Target, UPF0235 protein ENN18_04620, a bacterial protein whose sequence here may be one domain of it: MFLQPSTDGVLLRVYVQPKASREGIAGYHGDALKIRLKAPPVEGEANAACIRFLASLFGLPQTNLSIKTGHKSRLKLIEMEGVSIEEIRKVIVAQPALSS
Starting binder, a nanobody of 124 residues: QVQLVESGGGLVQAGDSLTLSCAASGRTDSIYYMGWFRQHPGKEREFVASIKVSSGSTYYADSVKGRFTISRDDVKNMVYLQMNSLKPEDTAVYYCAALVEVRPDGLDIFQLYWGQGTQVTVSS

Structure prediction before any mutation:
Amino acid sequence: MFLQPSTDGVLLRVYVQPKASREGIAGYHGDALKIRLKAPPVEGEANAACIRFLASLFGLPQTNLSIKTGHKSRLKLIEMEGVSIEEIRKVIVAQPALSS
Amino acid sequence: QVQLVESGGGLVQAGDSLTLSCAASGRTDSIYYMGWFRQHPGKEREFVASIKVSSGSTYYADSVKGRFTISRDDVKNMVYLQMNSLKPEDTAVYYCAALVEVRPDGLDIFQLYWGQGTQVTVSS
């Protein structure tokens, strides 16, 4: 649902909540993974912060991630190379907010 | 809950080699990855290298491929960064990072921990 396979990696659906005091995974927004980011709600800054957060979370170079859709929206589709869907699910599904 | 302590930084000449070490202590039983990031003066922290615990897979930033090697001692929860053919542009504060499964009292089960940083300076 928020994760789908792609040719070279995984597609991750996220909902970005900007201007947060701390960055982190904050449950779901519909069928998207909700992420809190410190960045202001400005397209370029929020997009860059989203990529940096996810890359750091999974230990990947930022060049392994790209925004496929939602550049001007809080709801974004991110493509991630260098991880399997199983690896991403393990990290994300273990979150208490996601397992309820 | 997890503490990371870097060591091995210093001042070297261009072309030299240097090895950074990072010791993880505390609740380390569910580390997902360990890695290295660096921060140049006035810039954002950038990815350098990582090693995934379960698979052993390694990842490198393009700027360090072929020169840097990340490795891990599973028993001691140590990660190392072997830096060869150092260049002045490698000058930065290097931070150890670990993504660790922790007991949640809030929303997050996995947390990213950072060390205090160790300075590497490469003079021409």

Both chains are numbered sequentially from their first residue, so binder positions do not follow antibody numbering schemes. The binder's site on the target is mostly apolar. It takes in the helical residues Ser56, Leu57, Phe58 and Val91, the loop residues Gly59, Leu60, Pro61 and Gly82, and Ala94 on a neighboring strand. In the starting binder, CDR1 and CDR2 cover the helix end and the loops, while CDR3 reaches from Leu57 across Val91 to Ala94. Framework residues Phe37 and Phe47 add contacts with Ser56 and with the Gly59 to Pro61 stretch. All structures and effects described here are expected from a prediction model, not measured, and real binding may differ. Each variant is compared with the parent sequence, meaning the best design so far, which at first is the starting binder.

The first variant carries Y32M. In the parent sequence, Tyr32 of CDR1 lies against target Phe58 and Val91. Predicted affinity falls sharply, and the parent sequence is kept. The model no longer places the binder reliably, so no new contacts can be read. Methionine is apolar too, but it lacks the aromatic ring, which is probably what Phe58 favors here.

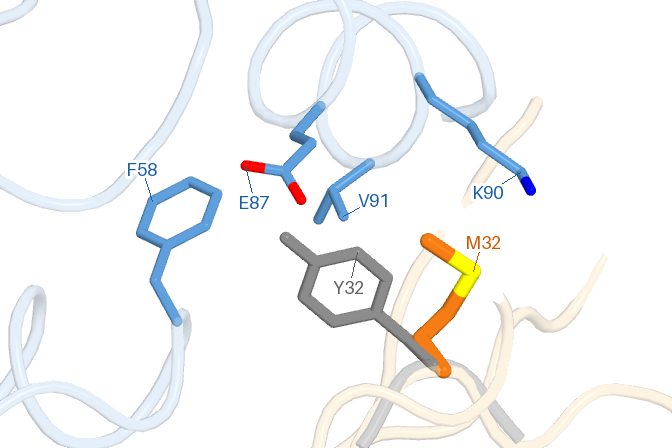
Y32M, with the old side chain in gray, the new one in orange and target residues including Phe58 and Val91 in blue, the variant being laid onto the earlier pose. Each close-up shows one of several predicted models, with close polar atoms joined by dashes; a bond that most other predictions lack is treated as absent in the text.

The next variant tests L99W in CDR3, where the binder's Leu99 sits against target Leu57 and Val91. The edit costs a great deal of predicted affinity, and the parent sequence is unchanged. Binding is not modelled with enough confidence to describe Trp99's surroundings. Tryptophan is apolar but much larger than leucine, and the likely problem is a lack of room for it.

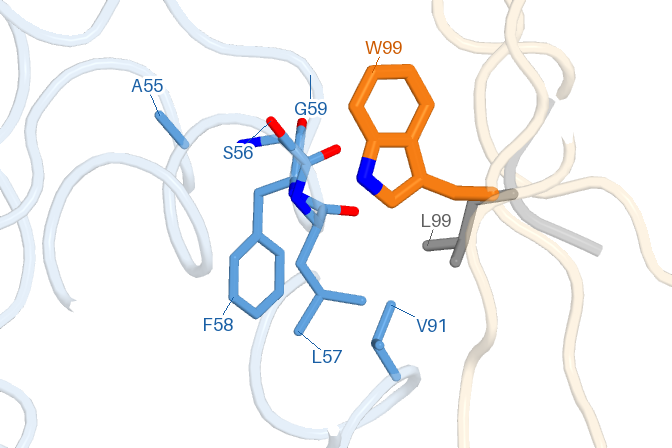
L99W laid onto the earlier pose, near target residues including Leu57, Phe58 and Val91.

L112Y changes the end of CDR3, where Leu112 makes contact with target Ser56. Here too there is a large fall in predicted affinity, so leucine stays. The pose is too uncertain to show what Tyr112 touches. The new side chain is bulkier and carries a polar hydroxyl, and either change may be poorly tolerated.

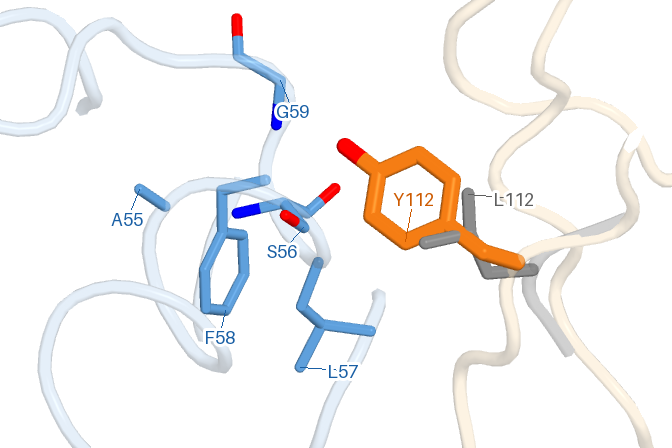
L112Y laid onto the earlier pose, near target residues including Ser56, Leu57 and Phe58.

Y33R turns to the second tyrosine of CDR1. The side chain of Tyr33 hydrogen-bonds to the backbone of target Ser56 and also lies against Phe58 and Gly59. Predicted affinity drops steeply, and the parent sequence remains as it was. No dependable contacts can be given for Arg33. The edit swaps an aromatic ring for a flexible, positively charged chain, which probably suits apolar Phe58 less well.

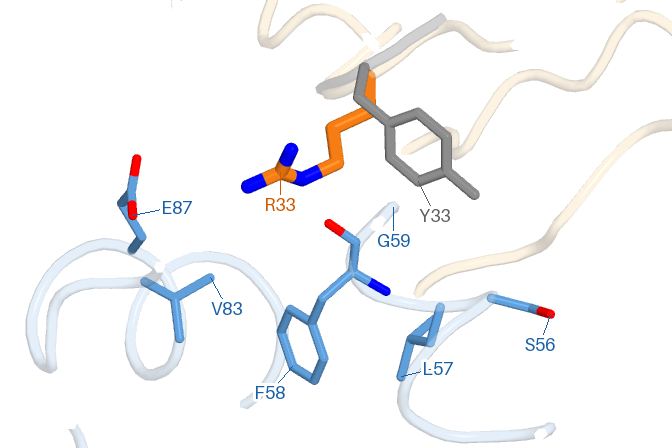
Y33R laid onto the earlier pose, near target residues including Ser56, Phe58 and Gly59.

Y33T is made at the same position, against the same tyrosine contacts with Ser56, Phe58 and Gly59. The result is a much lower predicted affinity, and Tyr33 is retained. The model gives no trustworthy placement for Thr33. Threonine keeps a hydroxyl but is far smaller and has no ring, so the contact with Phe58 is probably what suffers.

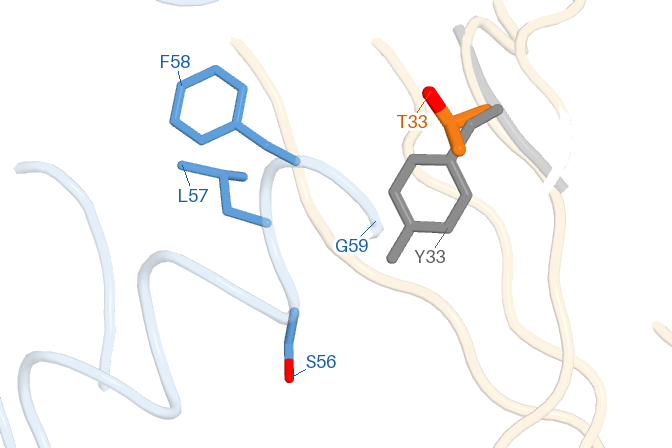
Y33T laid onto the earlier pose, near target residues including Ser56, Phe58 and Gly59.

S50G moves to CDR2. Ser50 is a small residue that touches target Gly59 and hydrogen-bonds through its side chain to that glycine's backbone. Predicted affinity falls by a large margin, and the edit is not carried forward. The modelled complex is too uncertain to read in detail. Glycine has no side chain with which to make that hydrogen bond, which likely accounts for at least part of the loss.

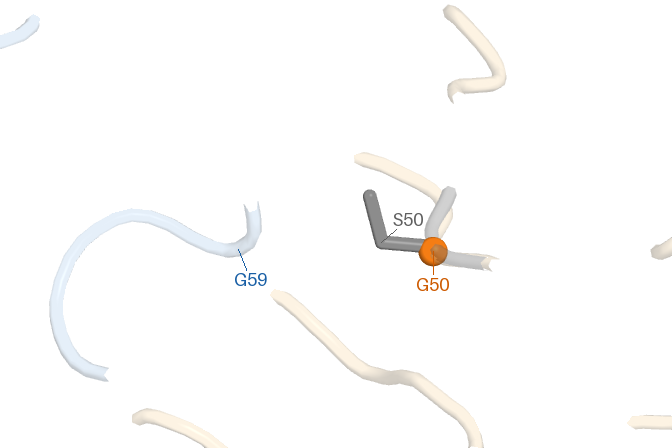
S50G laid onto the earlier pose, beside target Gly59.

Y33F is the most conservative change at position 33, since it removes only the hydroxyl of Tyr33 and leaves the ring that lies against Phe58 and Gly59. Even so, predicted affinity falls heavily, and the parent sequence keeps its tyrosine. Contacts for Phe33 cannot be assigned with confidence. Because phenylalanine cannot make the side-chain hydrogen bond to the Ser56 backbone, that bond probably matters in its own right.

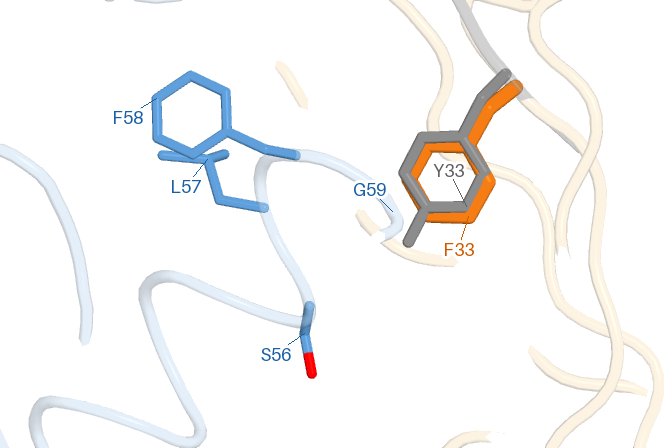
Y33F, near target residues Ser56, Leu57, Phe58 and Gly59.

L99A returns to the CDR3 leucine that lies against target Leu57 and Val91, this time making it smaller. Predicted affinity is again far lower, and Leu99 stays. The interface is not modelled clearly enough to list contacts for Ala99. Alanine is apolar but short, so it probably leaves much of the surface offered by Leu57 and Val91 uncovered.

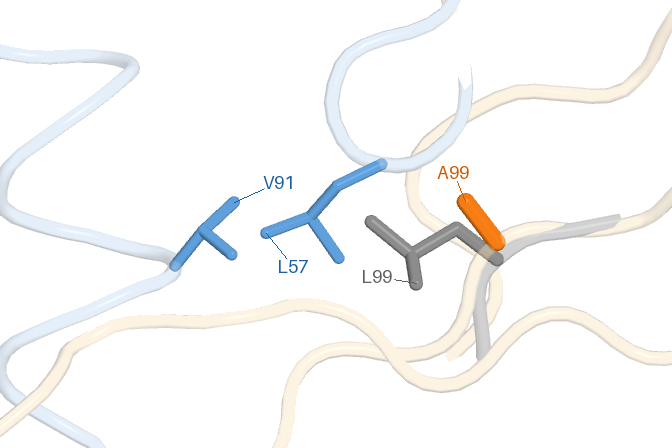
L99A laid onto the earlier pose, near target Leu57 and Val91.

P104M lies in the middle of CDR3, at a proline with no lasting contact with the target. With this edit predicted affinity rises, and the variant becomes the new parent sequence. Met104 makes no lasting contact with the target either, so the contacts do not explain the gain. Replacing proline, which is rigid, may let the loop settle differently.

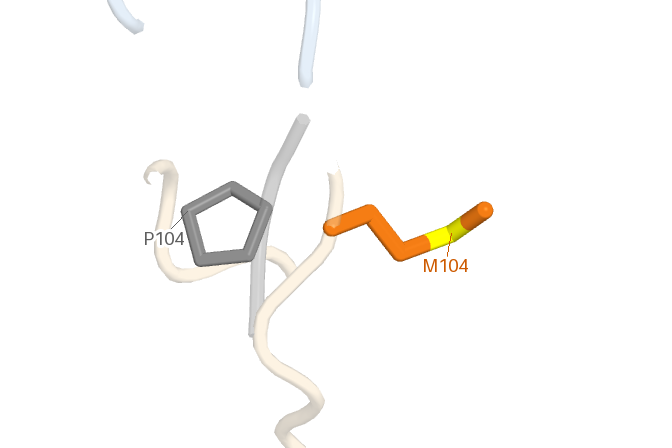
P104M, with the old binder laid onto the new pose and no target residue close enough to be drawn.

I109Q is made in the parent sequence that now carries Met104. Ile109, in CDR3, rests against target Ala94. Predicted affinity falls sharply, and isoleucine is kept. Gln109 has only marginal contact with Ala94. Glutamine is similar in length but polar, which probably makes it a poor partner for a small apolar residue.

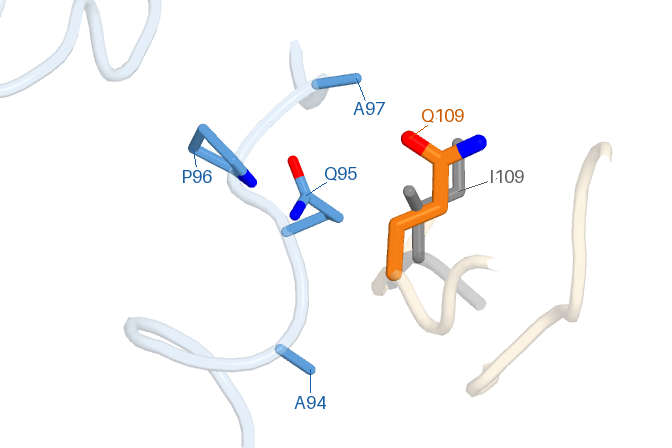
I109Q, near target residues Ala94, Gln95, Pro96 and Ala97.

K52M alters CDR2. In the starting binder Lys52 hydrogen-bonds to the backbone of target Phe58 and Gly59, but in the current parent sequence it has only slight contact with Phe58 and Leu60. Predicted affinity falls, though less severely than for I109Q, and lysine remains. Met52 does find new contacts, against Gly59 and Glu87. It gives up a positive charge near acidic Glu87, which may be part of the cost.

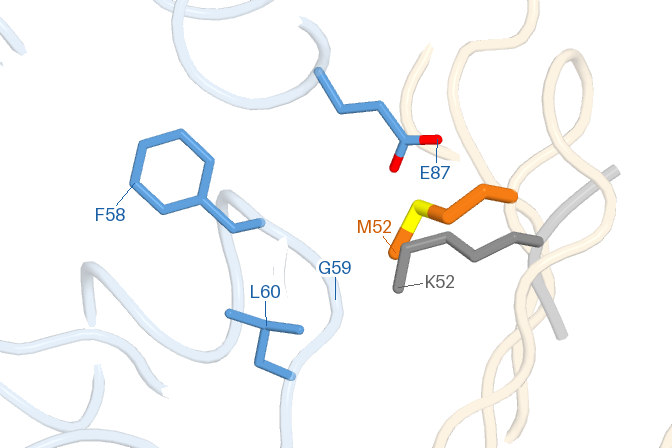
K52M, near target residues Phe58, Gly59, Leu60 and Glu87.

D108H is an edit to Asp108 of CDR3, which has only a faint contact with target Ala94. Predicted affinity rises, and His108 joins Met104 in the parent sequence. The histidine lies against Ala94, and its backbone hydrogen-bonds with the backbone of Gln95, while neighboring Ile109 gives up its own contact with Ala94. Exchanging a small, negatively charged side chain for a larger one without that charge probably suits this apolar spot better.

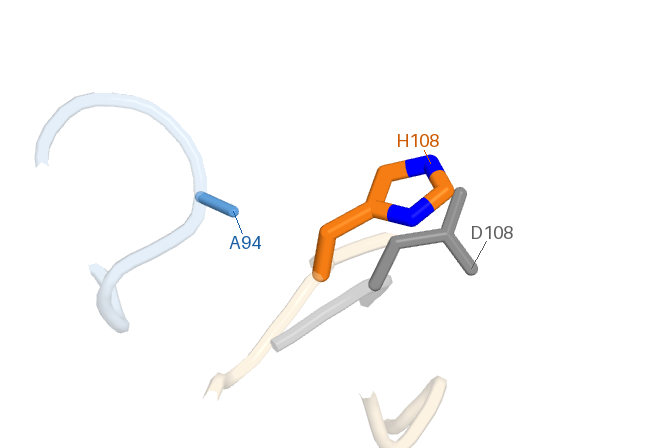
D108H, beside target Ala94.

E101S affects a CDR3 residue, Glu101, that has no stable contact with the target. Predicted affinity nevertheless drops by a large amount, and glutamate stays. The binder is no longer placed with confidence. Since Glu101 does not touch the target in a lasting way, the contacts give no reason for the loss; the charge may matter within the binder itself.

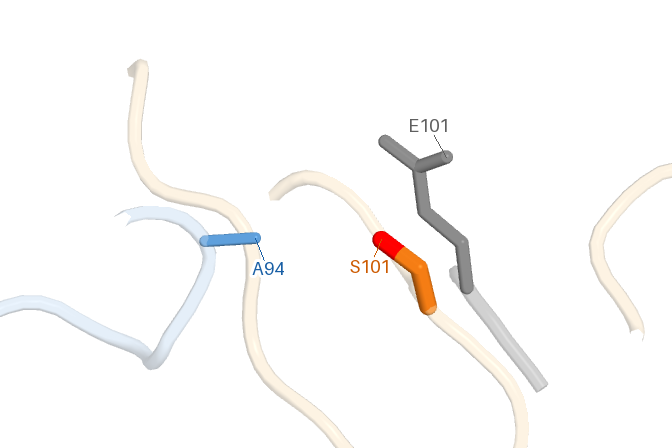
E101S laid onto the earlier pose, with target Ala94 nearby.

M104G revisits position 104, where the parent sequence has a methionine without lasting target contact. Predicted affinity falls, and Met104 is kept. Gly104 does not touch the target in any stable way, so direct contacts again explain nothing. Glycine is the most flexible residue, and a looser loop may be part of the cost.

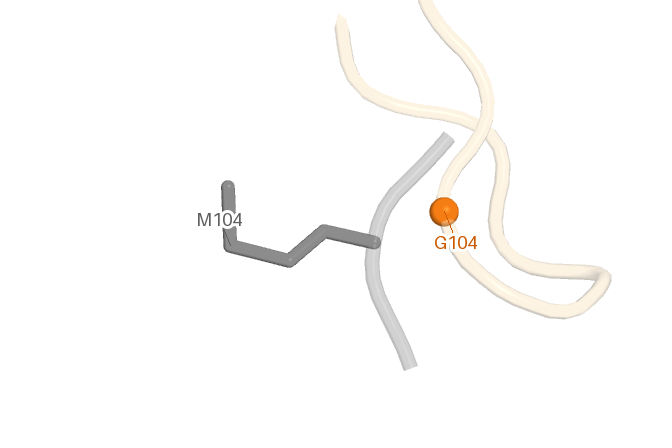
M104G, with the old binder laid onto the new pose and no target residue close enough to be drawn.

Y33S is tried in the current parent sequence, where Tyr33 still hydrogen-bonds to the Ser56 backbone and lies against Phe58 and Gly59. Predicted affinity is sharply reduced, and the tyrosine remains. No reliable contacts emerge for Ser33. Serine offers a hydroxyl on a very short side chain with no ring, so it probably cannot cover Phe58.

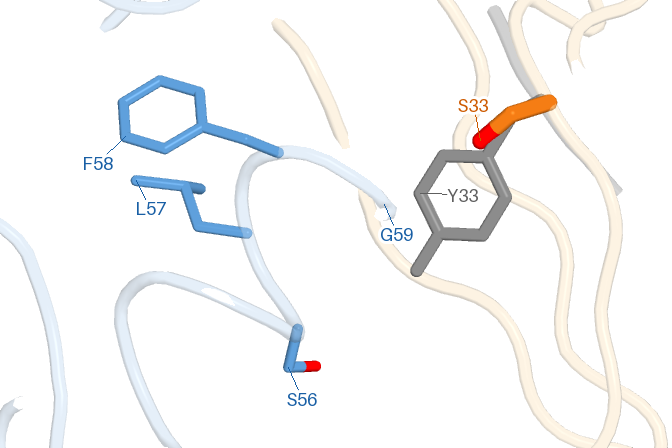
Y33S, near target residues Ser56, Leu57, Phe58 and Gly59.

Y33D places an acid at the same position, in place of the tyrosine that bonds to Ser56 and covers Phe58 and Gly59. The computed effect is a large loss of predicted affinity, so the parent sequence does not change. The position of Asp33 against the target is unresolved. It is small and negatively charged, and probably a poor match for the apolar ring of Phe58.

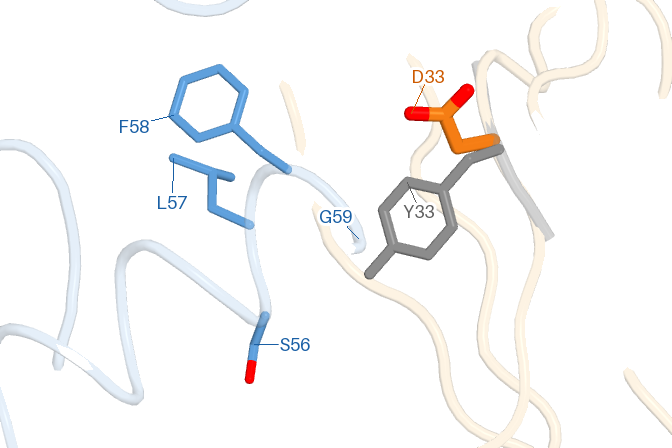
Y33D laid onto the earlier pose, near target residues Ser56, Leu57, Phe58 and Gly59.

H108L replaces the histidine that lies against target Ala94 and whose backbone pairs with that of Gln95. Predicted affinity rises, and Leu108 enters the parent sequence. The backbone hydrogen bond with Gln95 persists, and the leucine side chain now meets Ala97. Nearby, the backbone of Gly106 hydrogen-bonds with that of Ala97, and Leu107 reaches Ala94; in exchange, Ile109 leaves Pro96 and Phe110 leaves Ala94. A fully apolar side chain probably suits this alanine-rich edge better than histidine.

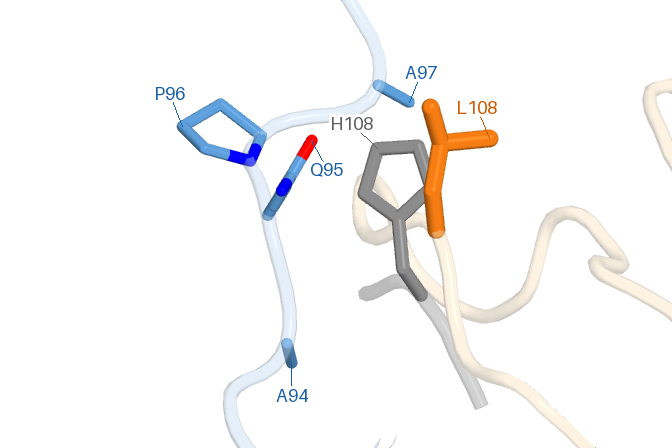
H108L, near target residues Ala94, Gln95, Pro96 and Ala97.

K52R keeps the positive charge in CDR2, where Lys52 has only slight contact with target Phe58 and Leu60. Predicted affinity falls, and lysine is kept. Arg52 actually gains side-chain hydrogen bonds to the backbone of Phe58 and Gly59. In the same model, however, CDR3 loses the backbone hydrogen bonds from Gly106 to Ala97 and from Leu108 to Gln95, along with Leu107's contact with Ala94. Those losses may outweigh the gain, though why they accompany this edit is unclear.

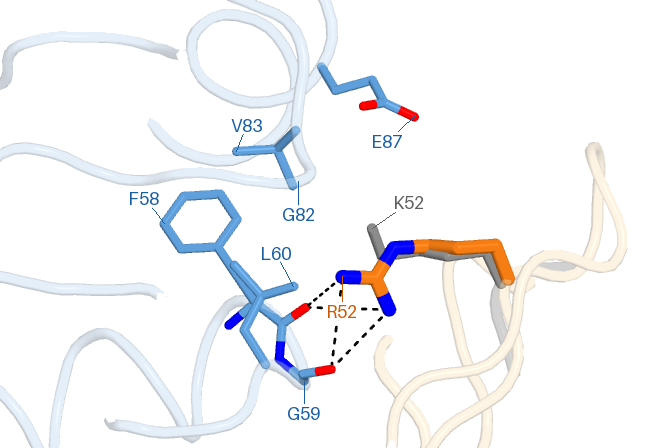
K52R, near target residues including Phe58, Gly59, Leu60 and Glu87.

The best design overall is therefore the parent sequence carrying P104M + D108L, the second edit having been reached by way of histidine. Its predicted affinity is far higher than that of the starting binder, although the model is only moderately confident in its interface.

Final binder: QVQLVESGGGLVQAGDSLTLSCAASGRTDSIYYMGWFRQHPGKEREFVASIKVSSGSTYYADSVKGRFTISRDDVKNMVYLQMNSLKPEDTAVYYCAALVEVRMDGLLIFQLYWGQGTQVTVSS

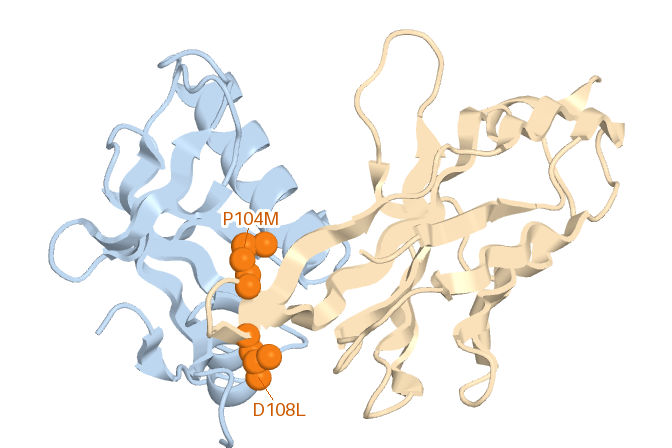
The whole final complex, with the target in pale blue, the binder in pale orange, and the side chains that differ from the starting binder as orange spheres.

Taken together, the predictions favor a binder that holds the helix end around Ser56 and Phe58 with CDR1 and CDR2 and runs an apolar CDR3 along Val91 and the strand from Ala94. Position 33 is the most thoroughly tested. Tyrosine appears to be needed for both its ring and its hydroxyl, since phenylalanine, threonine, serine, aspartate and arginine all cost much predicted affinity. At position 32 tyrosine is favored over methionine, the only alternative tried. Ser50 is best left in place for its side-chain hydrogen bond to Gly59.

In CDR3, position 99 favors a medium-sized apolar side chain, as both tryptophan and alanine are predicted to be much worse than leucine. Leucine is also preferred to tyrosine at position 112, and isoleucine to glutamine at position 109. At position 108, predicted affinity climbs from aspartate to histidine to leucine, which suggests avoiding a negative charge beside Ala94 and Ala97 and letting the loop's backbone pair with the strand.

Other preferences are harder to explain. Lysine at position 52 is favored over methionine and arginine, even though both make more contact with the target. Methionine at position 104 is favored over proline and glycine, and glutamate at position 101 over serine, without lasting target contacts at either position. Such residues deserve caution, because a side chain that seems idle can still matter to the prediction. Phe47 and Tyr59 cover Leu60 and Pro61 in the final model, but neither has been varied, so their importance remains an assumption.